# Reading an antibody interface on acetyl-coenzyme A synthetase

The target is a chain, possibly a single domain, of acetyl-coenzyme A synthetase from Peptococcaceae, an enzyme that makes acetyl-CoA from acetate. The site poses a mixed chemical problem: greasy patches sit right beside acidic and basic side chains, so a binder must bury nonpolar surface without stranding a charge or placing it next to its like. Every structure and every outcome described here is a computer prediction; nothing has been measured at the bench.

Target sequence: MGVCSLRAVQEEMGLIDGRQRDGIVVDRQFVSYFLIESALLEYPGVIEAGAVSDCVDRQDPAESQVLRIFLSLDDSVKVDFEALQEGVKEYIRRKFGFKGPIIVREREKLPMTRSGKIMRTILKEWS

Starting antibody, heavy and light variable domains: VH: QVQLQQPGAELVKPGASVKLSCKASGYNFTRSFMHWVKQRPGRGLEWIGRILPRRGQTAYNEKFKSKATLTVDKPSSTAYMALSSLTSADSAVYYCARLARSFYSSDGYWGQGTTLTVSS VL: QAVVTQESALTTSPGETVTLTCRSSTGAVTTMHAPNWVQEKPDHLFTGLIGGTSNRAPGVPARFSGSLIGDKAALTITGGQTEDEAIYFCALQFGLHFVFGGGTKLTVL

A model of the two together, with the target as the first chain:
Amino acid sequence: MGVCSLRAVQEEMGLIDGRQRDGIVVDRQFVSYFLIESALLEYPGVIEAGAVSDCVDRQDPAESQVLRIFLSLDDSVKVDFEALQEGVKEYIRRKFGFKGPIIVREREKLPMTRSGKIMRTILKEWS
Amino acid sequence: QVQLQQPGAELVKPGASVKLSCKASGYNFTRSFMHWVKQRPGRGLEWIGRILPRRGQTAYNEKFKSKATLTVDKPSSTAYMALSSLTSADSAVYYCARLARSFYSSDGYWGQGTTLTVSS
Amino acid sequence: QAVVTQESALTTSPGETVTLTCRSSTGAVTTMHAPNWVQEKPDHLFTGLIGGTSNRAPGVPARFSGSLIGDKAALTITGGQTEDEAIYFCALQFGLHFVFGGGTKLTVL
Repeated sequence: MGVCSLRAVQEEMGLIDGRQRDGIVVDRQFVSYFLIESALLEYPGVIEAGAVSDCVDRQDPAESQVLRIFLSLDDSVKVDFEALQEGVKEYIRRKFGFKGPIIVREREKLPMTRSGKIMRTILKEWS
Repeated sequence: QVQLQQPGAELVKPGASVKLSCKASGYNFTRSFMHWVKQRPGRGLEWIGRILPRRGQTAYNEKFKSKATLTVDKPSSTAYMALSSLTSADSAVYYCARLARSFYSSDGYWGQGTTLTVSS
Repeated sequence: QAVVTQESALTTSPGETVTLTCRSSTGAVTTMHAPNWVQEKPDHLFTGLIGGTSNRAPGVPARFSGSLIGDKAALTITGGQTEDEAIYFCALQFGLHFVFGGGTKLTVL
């Protein structure tokens, strides 16, 4: 069973020896989900952020990446979600140079451990 | 309808600690940052830090990291700021506030402030 | 460390328009700084007027407006009134932090 994965790309880049790291590849540079989430927490209105990605073309994993962003917003945010998501996409593209599709979704709260770490497996299931 | 209720005054001795309270109502307490601000006469306003009540996620002004500790009690919708090792420099009015962080929000509700006097 | 700078004092008259400014030592003020404007009246009465650059808080009179003008955030009071005499603070977001300006004392004569 063939599932699109960045594991081979990351292994060829010398980033890993086995298990895929949690992040995307942009212009042959690794960008961690943690770095993306940290940047999103600086975006006005965002109180929690989670990032995951997949790819859709097993023949071209790095060039077919899709970045999926989940946001929890401050209670005071009264805004058209379409406008907010476009602003967030533009912010991420500018900050990290990612060219692929960016999907932004709102959630009331994000799946986190008691220590406040994103539970990636649950976040991936939301995709 | 948003309200932030603080006690009016606290009198404490140097070297002691104090825990200042801020009871919130009229919004989803767990989905909004609570900010704390210090005001001394002639010194304007200083941002101390913020807390998200959901999991107690904090960020502090470096100046206050060893002085202030922010916590919440979710069932009572109450935010707390503990100040330790008090000196006369800690005598000030302390506010809890919601500061608008969104491009699209107008949130800006402030508590009435607690006047803290540190005196022997 | 970012420094946020405001006029220390301004004088206006009833009916006149006055603009208060807020600048950052790090460069141009943008919407990413989420400018907030807060009014302080006697006895430590703080009222949030403007958040997120231009969004008026509920119940704030329409004569108060916020904007970006050049490299600064601005609070404009159109047709100022005697009760507008107060100290006005701006606050700018830098990353996860806010920094307050020194405040502008507005006198209405």

Residues are numbered sequentially along each chain. In the starting model, heavy-chain R31 pairs with target E106 and heavy-chain R54 with target E48. Heavy-chain F103 and light-chain M32 cover Y43 and P44 of the target, and light-chain L96 rests on L41 and E42.

## 1. Heavy-chain S32H

S32, in CDR-H1, hydrogen-bonds to target D74. The edit replaces this small polar side chain with the larger ring of histidine.

The modelled interaction gets much weaker, and the starting design remains the current lead. The model finds no reliable placement for the mutant, so H32's contacts can't be read. A likely reason is size: histidine needs room that serine does not.

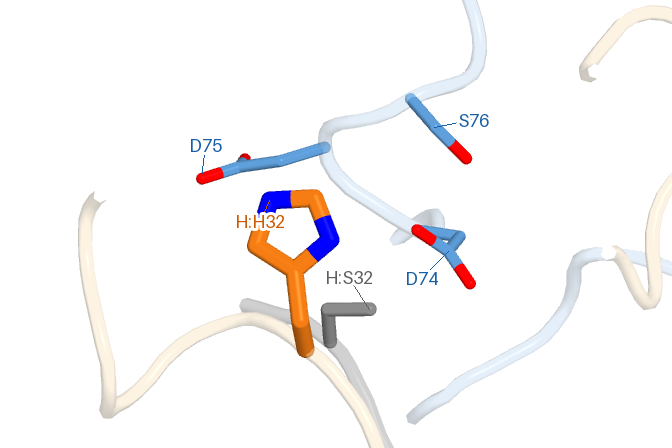
Close-up of heavy-chain S32H, with the old side chain in gray, the new one in orange and target residues D74, D75 and S76 in blue. Dashes in these pictures mark polar contacts in a single prediction; the text follows the consensus of the predictions, so the two can differ.

## 2. Heavy-chain L52V/R54L/S102W

L52 and R54 are in CDR-H2, S102 in CDR-H3. L52 rests on target I47. R54 forms a salt bridge with E48, hydrogen-bonds to S72 and the backbone of E108, and lies against K109. S102 only grazes P44, G45 and V77.

The modelled interface improves, and all three edits carry forward into the current lead. V52 keeps I47, while L54 touches its surroundings only lightly. W102 now covers P44, S76 and V77. Its broad aromatic surface may repay the lost polar contacts, but the edits arrive together and can't be credited separately.

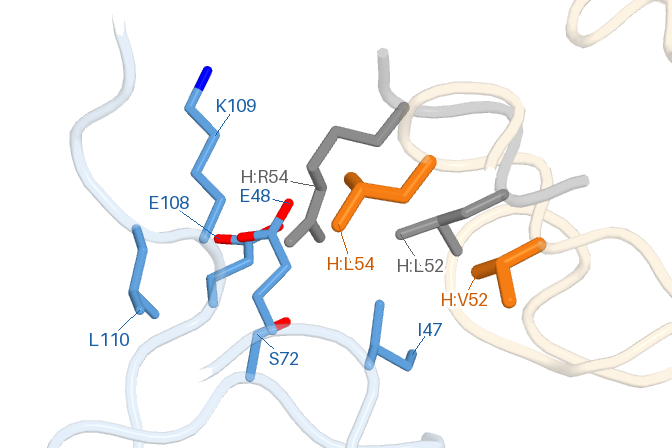
Close-up of heavy-chain R54L and L52V, with target residues I47, E48, S72, E108, K109 and L110.

## 3. Light-chain G95D

G95, in CDR-L3, lies at the edge of the interface, just reaching target E42. The edit gives it an acidic side chain.

The mutant is predicted to destabilize the complex severely, and the current lead stays. No dependable pose emerges. Since D95 would sit near the acidic E42, repulsion between like charges is a plausible cause.

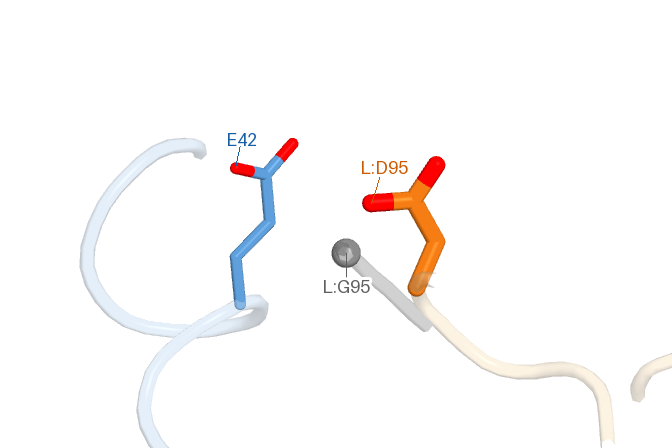
Close-up of light-chain G95D, with target residue E42.

## 4. Heavy-chain Y27G/R101N

Y27, in CDR-H1, has no steady contact with the target. R101, in CDR-H3, lightly touches target P44 and G45 in the current lead. The edits remove one side chain and swap a long, charged one for a shorter, neutral one.

The predicted effect is positive, and both edits join the current lead. N101 now sits firmly against G45, and heavy-chain L54 settles on E48. Asparagine's smaller size may suit the spot by G45, though the contacts don't show what Y27G contributes.

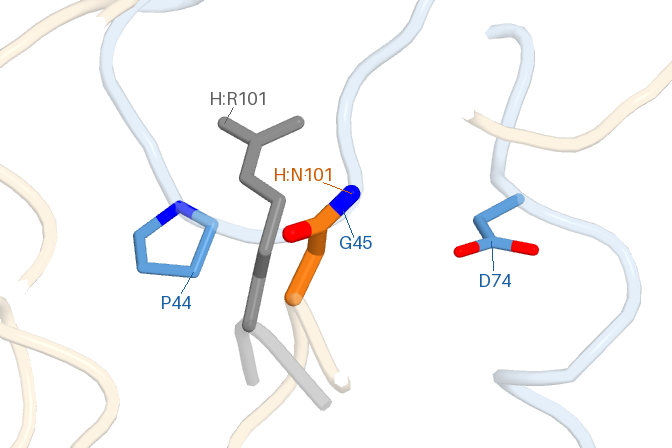
Close-up of heavy-chain R101N, with target residues P44, G45 and D74.

## 5. Heavy-chain L54R/W102Y

L54 lies against target E48 and K109; W102 covers Y43, P44 and L84. This mutant restores arginine at 54 and puts a smaller aromatic residue at 102.

The modelled interface deteriorates, so neither edit is kept. R54 regains its salt bridge with E48 and its hydrogen bonds to S72 and the backbone of E108. Y102 keeps Y43 and P44 but loses L84, and heavy-chain R55 no longer packs against E48. The lost nonpolar contact may outweigh the polar gains, but the pair can't be untangled.

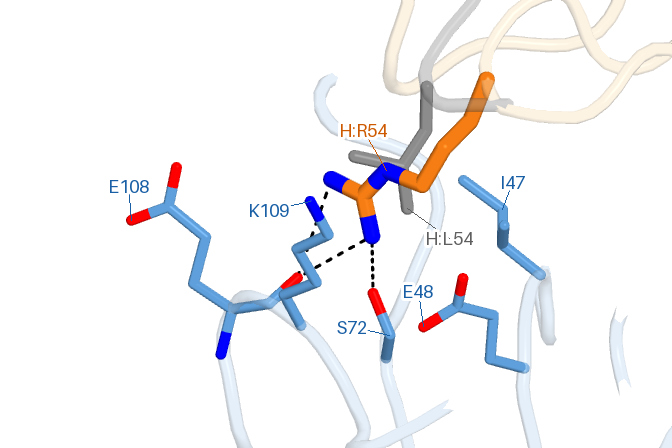
Close-up of heavy-chain L54R, with target residues I47, E48, S72, E108 and K109.

## 6. Heavy-chain S32Y/L54M with light-chain L96R

Heavy-chain S32 now just reaches target I47 and D74, and L54 still lies on E48 and K109. Light-chain L96 rests on L41 and E42. The edits bring in a large aromatic, a flexible nonpolar chain and a positive charge.

The modelled interaction gets far weaker, and the current lead is unchanged. With no trustworthy pose, blame can't be assigned. One possible factor is R96 placing a charge where leucine met nonpolar L41.

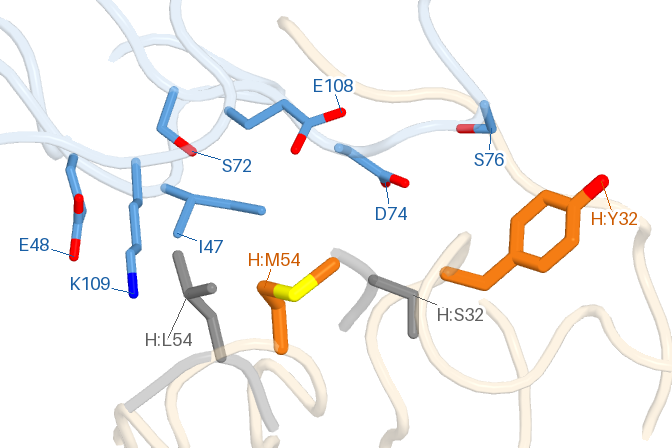
Close-up of heavy-chain L54M and S32Y, the mutant laid onto the earlier design's pose, with target residues I47, E48, S72, D74, S76, E108 and K109.

## 7. Light-chain T31D

T31, in CDR-L1, lies at the margin and just brushes target P44. The edit adds a negative charge there.

The predicted effect is essentially nil, and the current lead keeps T31. D31 brushes P44 just as threonine did, while heavy-chain N101 picks up a contact with P44. A side chain this peripheral probably has little influence.

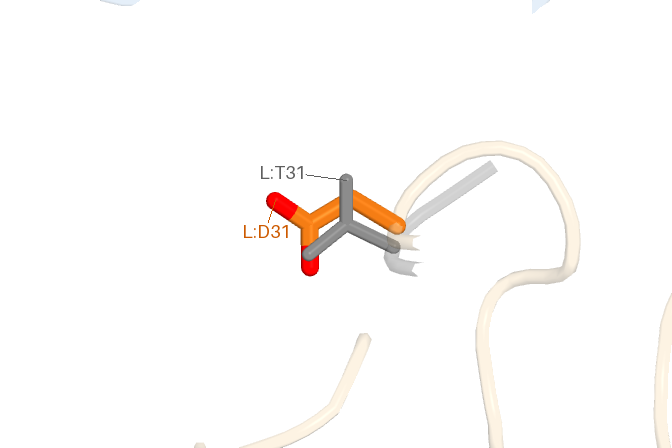
Close-up of light-chain T31D; no target residue is close enough to be drawn.

## 8. Heavy-chain L54K/F103L/S105N

L54 rests on target E48 and K109. In CDR-H3, F103 lightly touches Y43, and S105 has no steady target contact. The edits add a positive charge at 54, remove an aromatic ring at 103 and enlarge the polar residue at 105.

The mutant is predicted to destabilize the complex strongly, and nothing carries forward. The model offers no pose to rely on. K54 could find E48 but would also lie near the like-charged K109, which may hurt; the other two edits are equally open to blame.

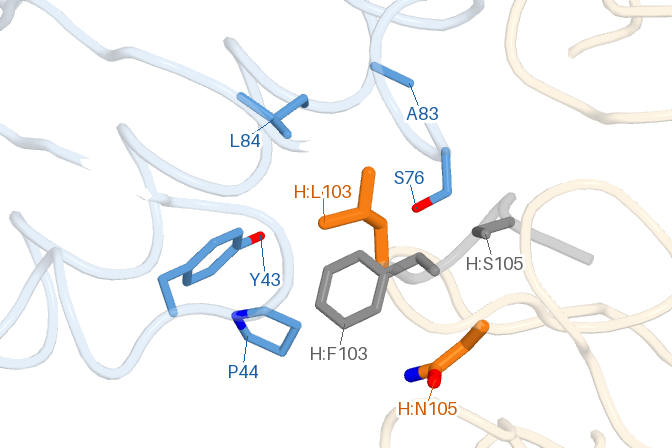
Close-up of heavy-chain F103L and S105N, with target residues Y43, P44, S76, A83 and L84.

## 9. Heavy-chain F103Y/S105R

The same two CDR-H3 positions change again, from the same contacts: F103 grazing target Y43, S105 touching nothing steadily. Tyrosine keeps the ring but adds a hydroxyl; arginine brings length and charge.

The modelled interface deteriorates badly, and the current lead stands. Again no placement is convincing. The added polarity at 103 or the bulk and charge at 105 could be responsible, and the contacts can't say which.

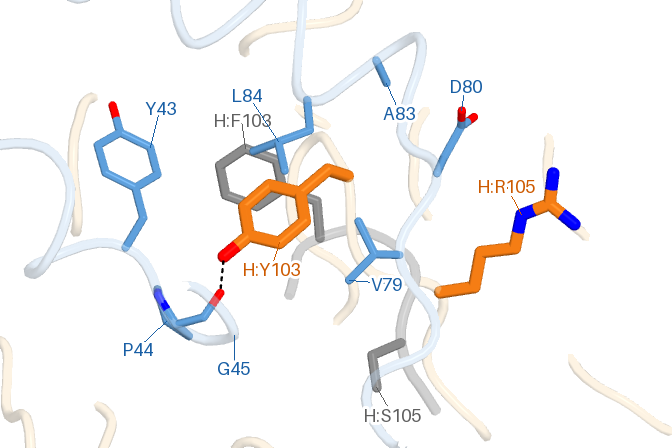
Close-up of heavy-chain F103Y and S105R, with target residues Y43, P44, G45, V79, D80, A83 and L84.

## 10. Light-chain A34I

A34, in CDR-L1, packs its small methyl group against target P44. Isoleucine is also nonpolar, but larger.

The mutant is predicted to stabilize the complex, and I34 enters the current lead. It still packs on P44, probably burying more nonpolar surface. Elsewhere, heavy-chain W102 gives up Y43 but packs on D80 and hydrogen-bonds to it. As a lone edit, A34I can take credit for the predicted gain.

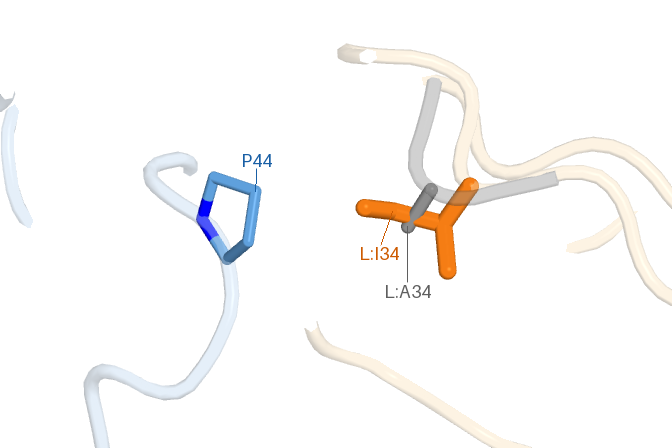
Close-up of light-chain A34I, with target residue P44.

## 11. Heavy-chain R55K

R55, in CDR-H2, is now a busy residue. It forms a salt bridge with target E48, hydrogen-bonds to the backbone of L110, and packs on E48, K109 and M112, despite lying near the like charge of K109. Lysine keeps the positive charge.

The predicted effect is strongly negative, and R55 stays. No firm pose is found. Because the charge is conserved, charge alone evidently isn't enough; arginine's larger, flatter head group probably matters.

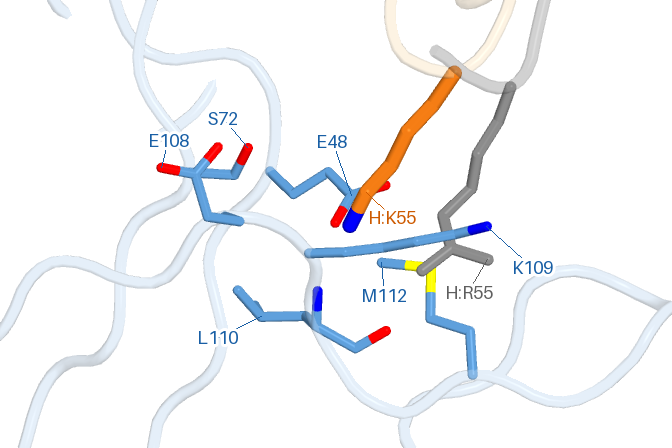
Close-up of heavy-chain R55K, the mutant laid onto the earlier design's pose, with target residues E48, S72, E108, K109, L110 and M112.

## 12. Heavy-chain F33I/V52Y/R55E

F33, in CDR-H1, packs on target I47 and D74, V52 packs on I47, and R55 holds the contacts just described. The edits remove a ring, add a larger one and reverse a charge.

The modelled interaction gets much weaker, and all three edits are dropped. The binding pose is unresolved. E55 would face E48 with a matching negative charge, a likely penalty, but the other two edits may contribute.

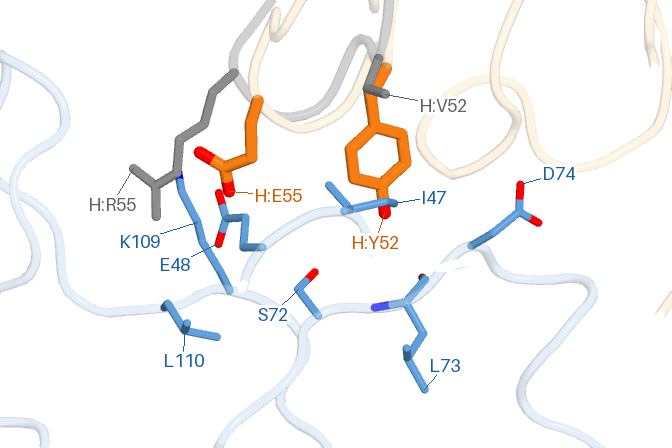
Close-up of heavy-chain R55E and V52Y, the mutant laid onto the earlier design's pose, with target residues I47, E48, S72, L73, D74, K109 and L110.

## 13. Heavy-chain R31N/S32E/Y104Q

R31 forms a salt bridge with target E106, hydrogen-bonds to the backbones of L73 and E108, and shares a backbone-to-backbone bond with D75. S32 skims I47 and D74, and Y104 packs on D80. The edits remove a charge, add an acid and remove a ring.

The mutant is predicted to destabilize the complex severely, so the current lead remains. Its pose is too uncertain to interpret. Losing R31's positive charge opposite E106 is a reasonable suspect, though not the only one.

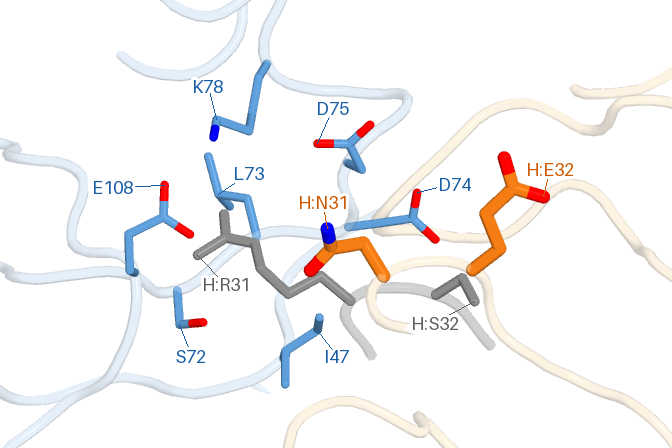
Close-up of heavy-chain R31N and S32E, the mutant laid onto the earlier design's pose, with target residues I47, S72, L73, D74, D75, K78 and E108.

## 14. Heavy-chain N101R with light-chain L96I

Heavy-chain N101 now shares a backbone-to-backbone bond with target G45 and hydrogen-bonds to D74. Light-chain L96 packs on L41 and E42. One edit restores a long, charged residue; the other changes only the shape of a nonpolar one.

The modelled interface deteriorates, and neither edit is retained. R101 keeps the G45 bond but loses the one to D74, and I96 holds E42 but not L41. These lost contacts fit the decline, without dividing it between the edits.

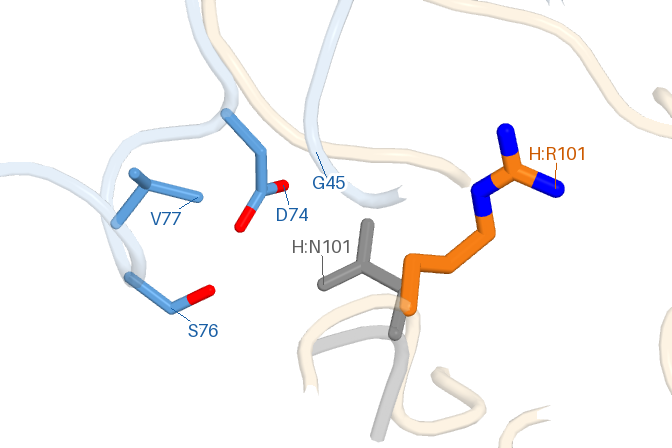
Close-up of heavy-chain N101R, with target residues G45, D74, S76 and V77.

## 15. Heavy-chain G27Y with light-chain M32E/G95D

Heavy-chain G27 has no steady target contact. Light-chain M32 packs on target Y43, P44 and Y91, and G95 barely reaches E42. The edits restore a tyrosine and add two acids.

The predicted effect is strongly negative, and the current lead is kept. Y27 still touches nothing steadily. E32 gains a salt bridge with target R94 but gives up its nonpolar contacts, while D95 packs against the like-charged E42. Heavy-chain N101 also loses its bond with G45, and L96 its contact with L41. Repulsion at E42 is a plausible contributor.

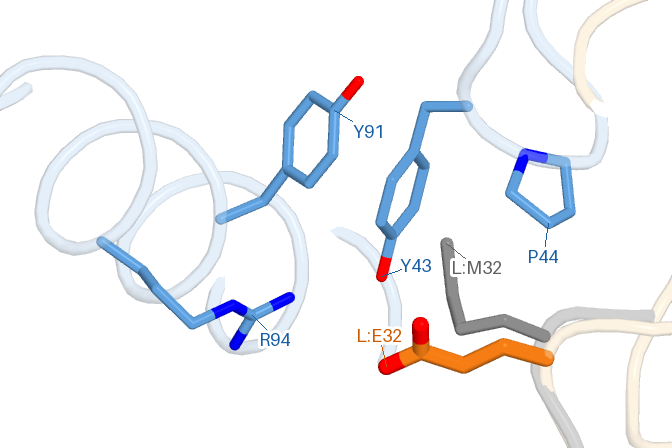
Close-up of light-chain M32E, with target residues Y43, P44, Y91 and R94.

## 16. Heavy-chain R31K/R55I/N101H

R31 and R55 hold their salt bridges with target E106 and E48, and N101 its bonds with G45 and D74. Lysine keeps the charge at 31, isoleucine removes it at 55, and histidine adds a ring at 101.

The modelled interaction gets far weaker, and no edit carries forward. No pose can be trusted. I55 can't pair with E48, which probably costs something, but the three effects remain entangled.

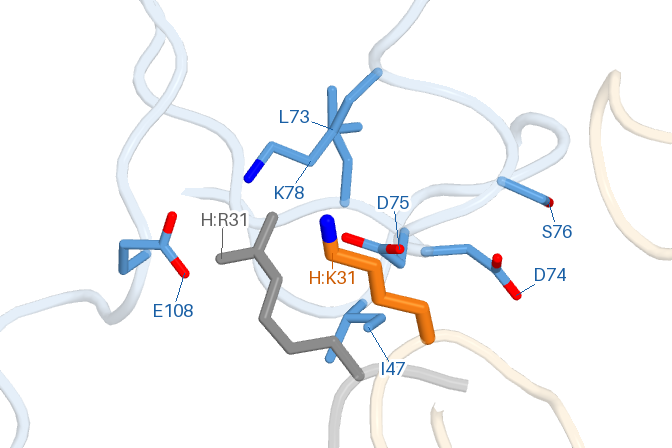
Close-up of heavy-chain R31K, the mutant laid onto the earlier design's pose, with target residues I47, L73, D74, D75, S76, K78 and E108.

## 17. Heavy-chain Y104A with light-chain G95Y

Heavy-chain Y104 packs on target D80, and light-chain G95 just touches E42. The edits strip one large side chain and install another.

The mutant is predicted to destabilize the complex greatly, leaving the current lead in place. A104 only skims S76 and V77, whereas Y95 packs on E42. Heavy-chain W102 loses D80, and Q57 loses its hydrogen bond to E48. Removing Y104's bulk may loosen this region, though G95Y could share the blame.

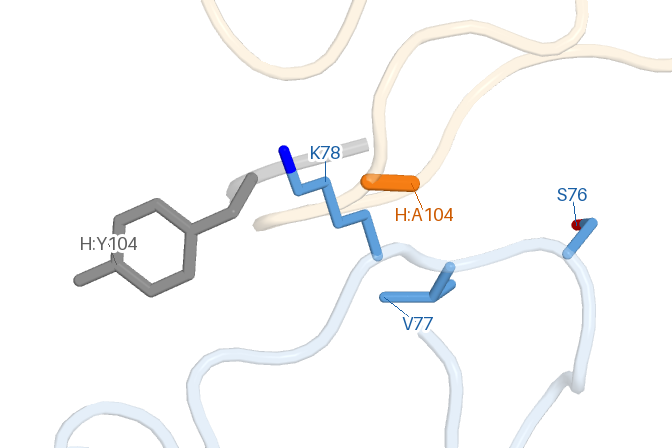
Close-up of heavy-chain Y104A, the old binder laid onto the new pose, with target residues S76, V77 and K78.

## The final design

The overall best is the mutant from trial 10. It carries heavy-chain Y27G, L52V, R54L, R101N and S102W, plus light-chain A34I, and its modelled interaction is far stronger than that of the starting design.

Final antibody, heavy and light variable domains: VH: QVQLQQPGAELVKPGASVKLSCKASGGNFTRSFMHWVKQRPGRGLEWIGRIVPLRGQTAYNEKFKSKATLTVDKPSSTAYMALSSLTSADSAVYYCARLANWFYSSDGYWGQGTTLTVSS VL: QAVVTQESALTTSPGETVTLTCRSSTGAVTTMHIPNWVQEKPDHLFTGLIGGTSNRAPGVPARFSGSLIGDKAALTITGGQTEDEAIYFCALQFGLHFVFGGGTKLTVL

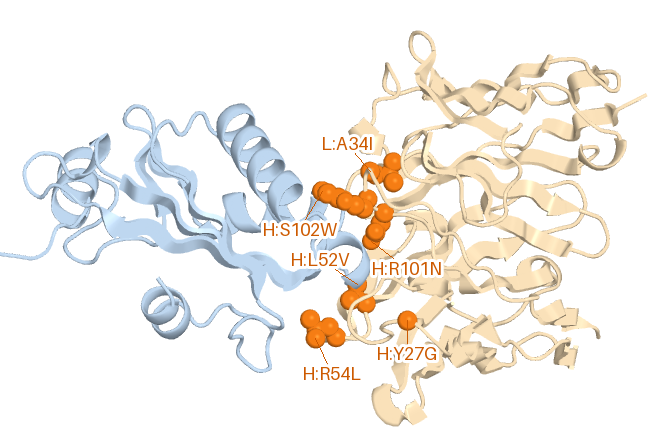
The whole final complex, target in pale blue and binder in pale orange, with the side chains that differ from the start as orange spheres.

## What this target wants from a binder

The predictions favor nonpolar surface around target P44. Light-chain 34 offers the clearest case, since isoleucine beats alanine there on its own. Heavy-chain W102 and F103 and light-chain M32 and L96 also serve this greasy region. Replacements at these four fare worse, but always alongside other edits.

Charge has to be placed precisely. Heavy-chain R55 should stay arginine, as even lysine fails alone. R31 probably should too, though its replacements were tried only in groups. At heavy-chain 54, leucine is the better bet over arginine, methionine or lysine, again with the doubt that comes from combined edits.

Small residues suit the tight spots. Heavy-chain S32 tolerates no tested replacement, with histidine the isolated case. Light-chain G95 is best left alone: aspartate fails by itself near E42, and tyrosine fails in company. Heavy-chain N101 looks preferable to arginine or histidine, and Y104 to glutamine or alanine, both with less certainty. Light-chain T31 matters little. Above all, the predictions warn against adding acids beside E42 and against trading a well-seated contact for a new charge.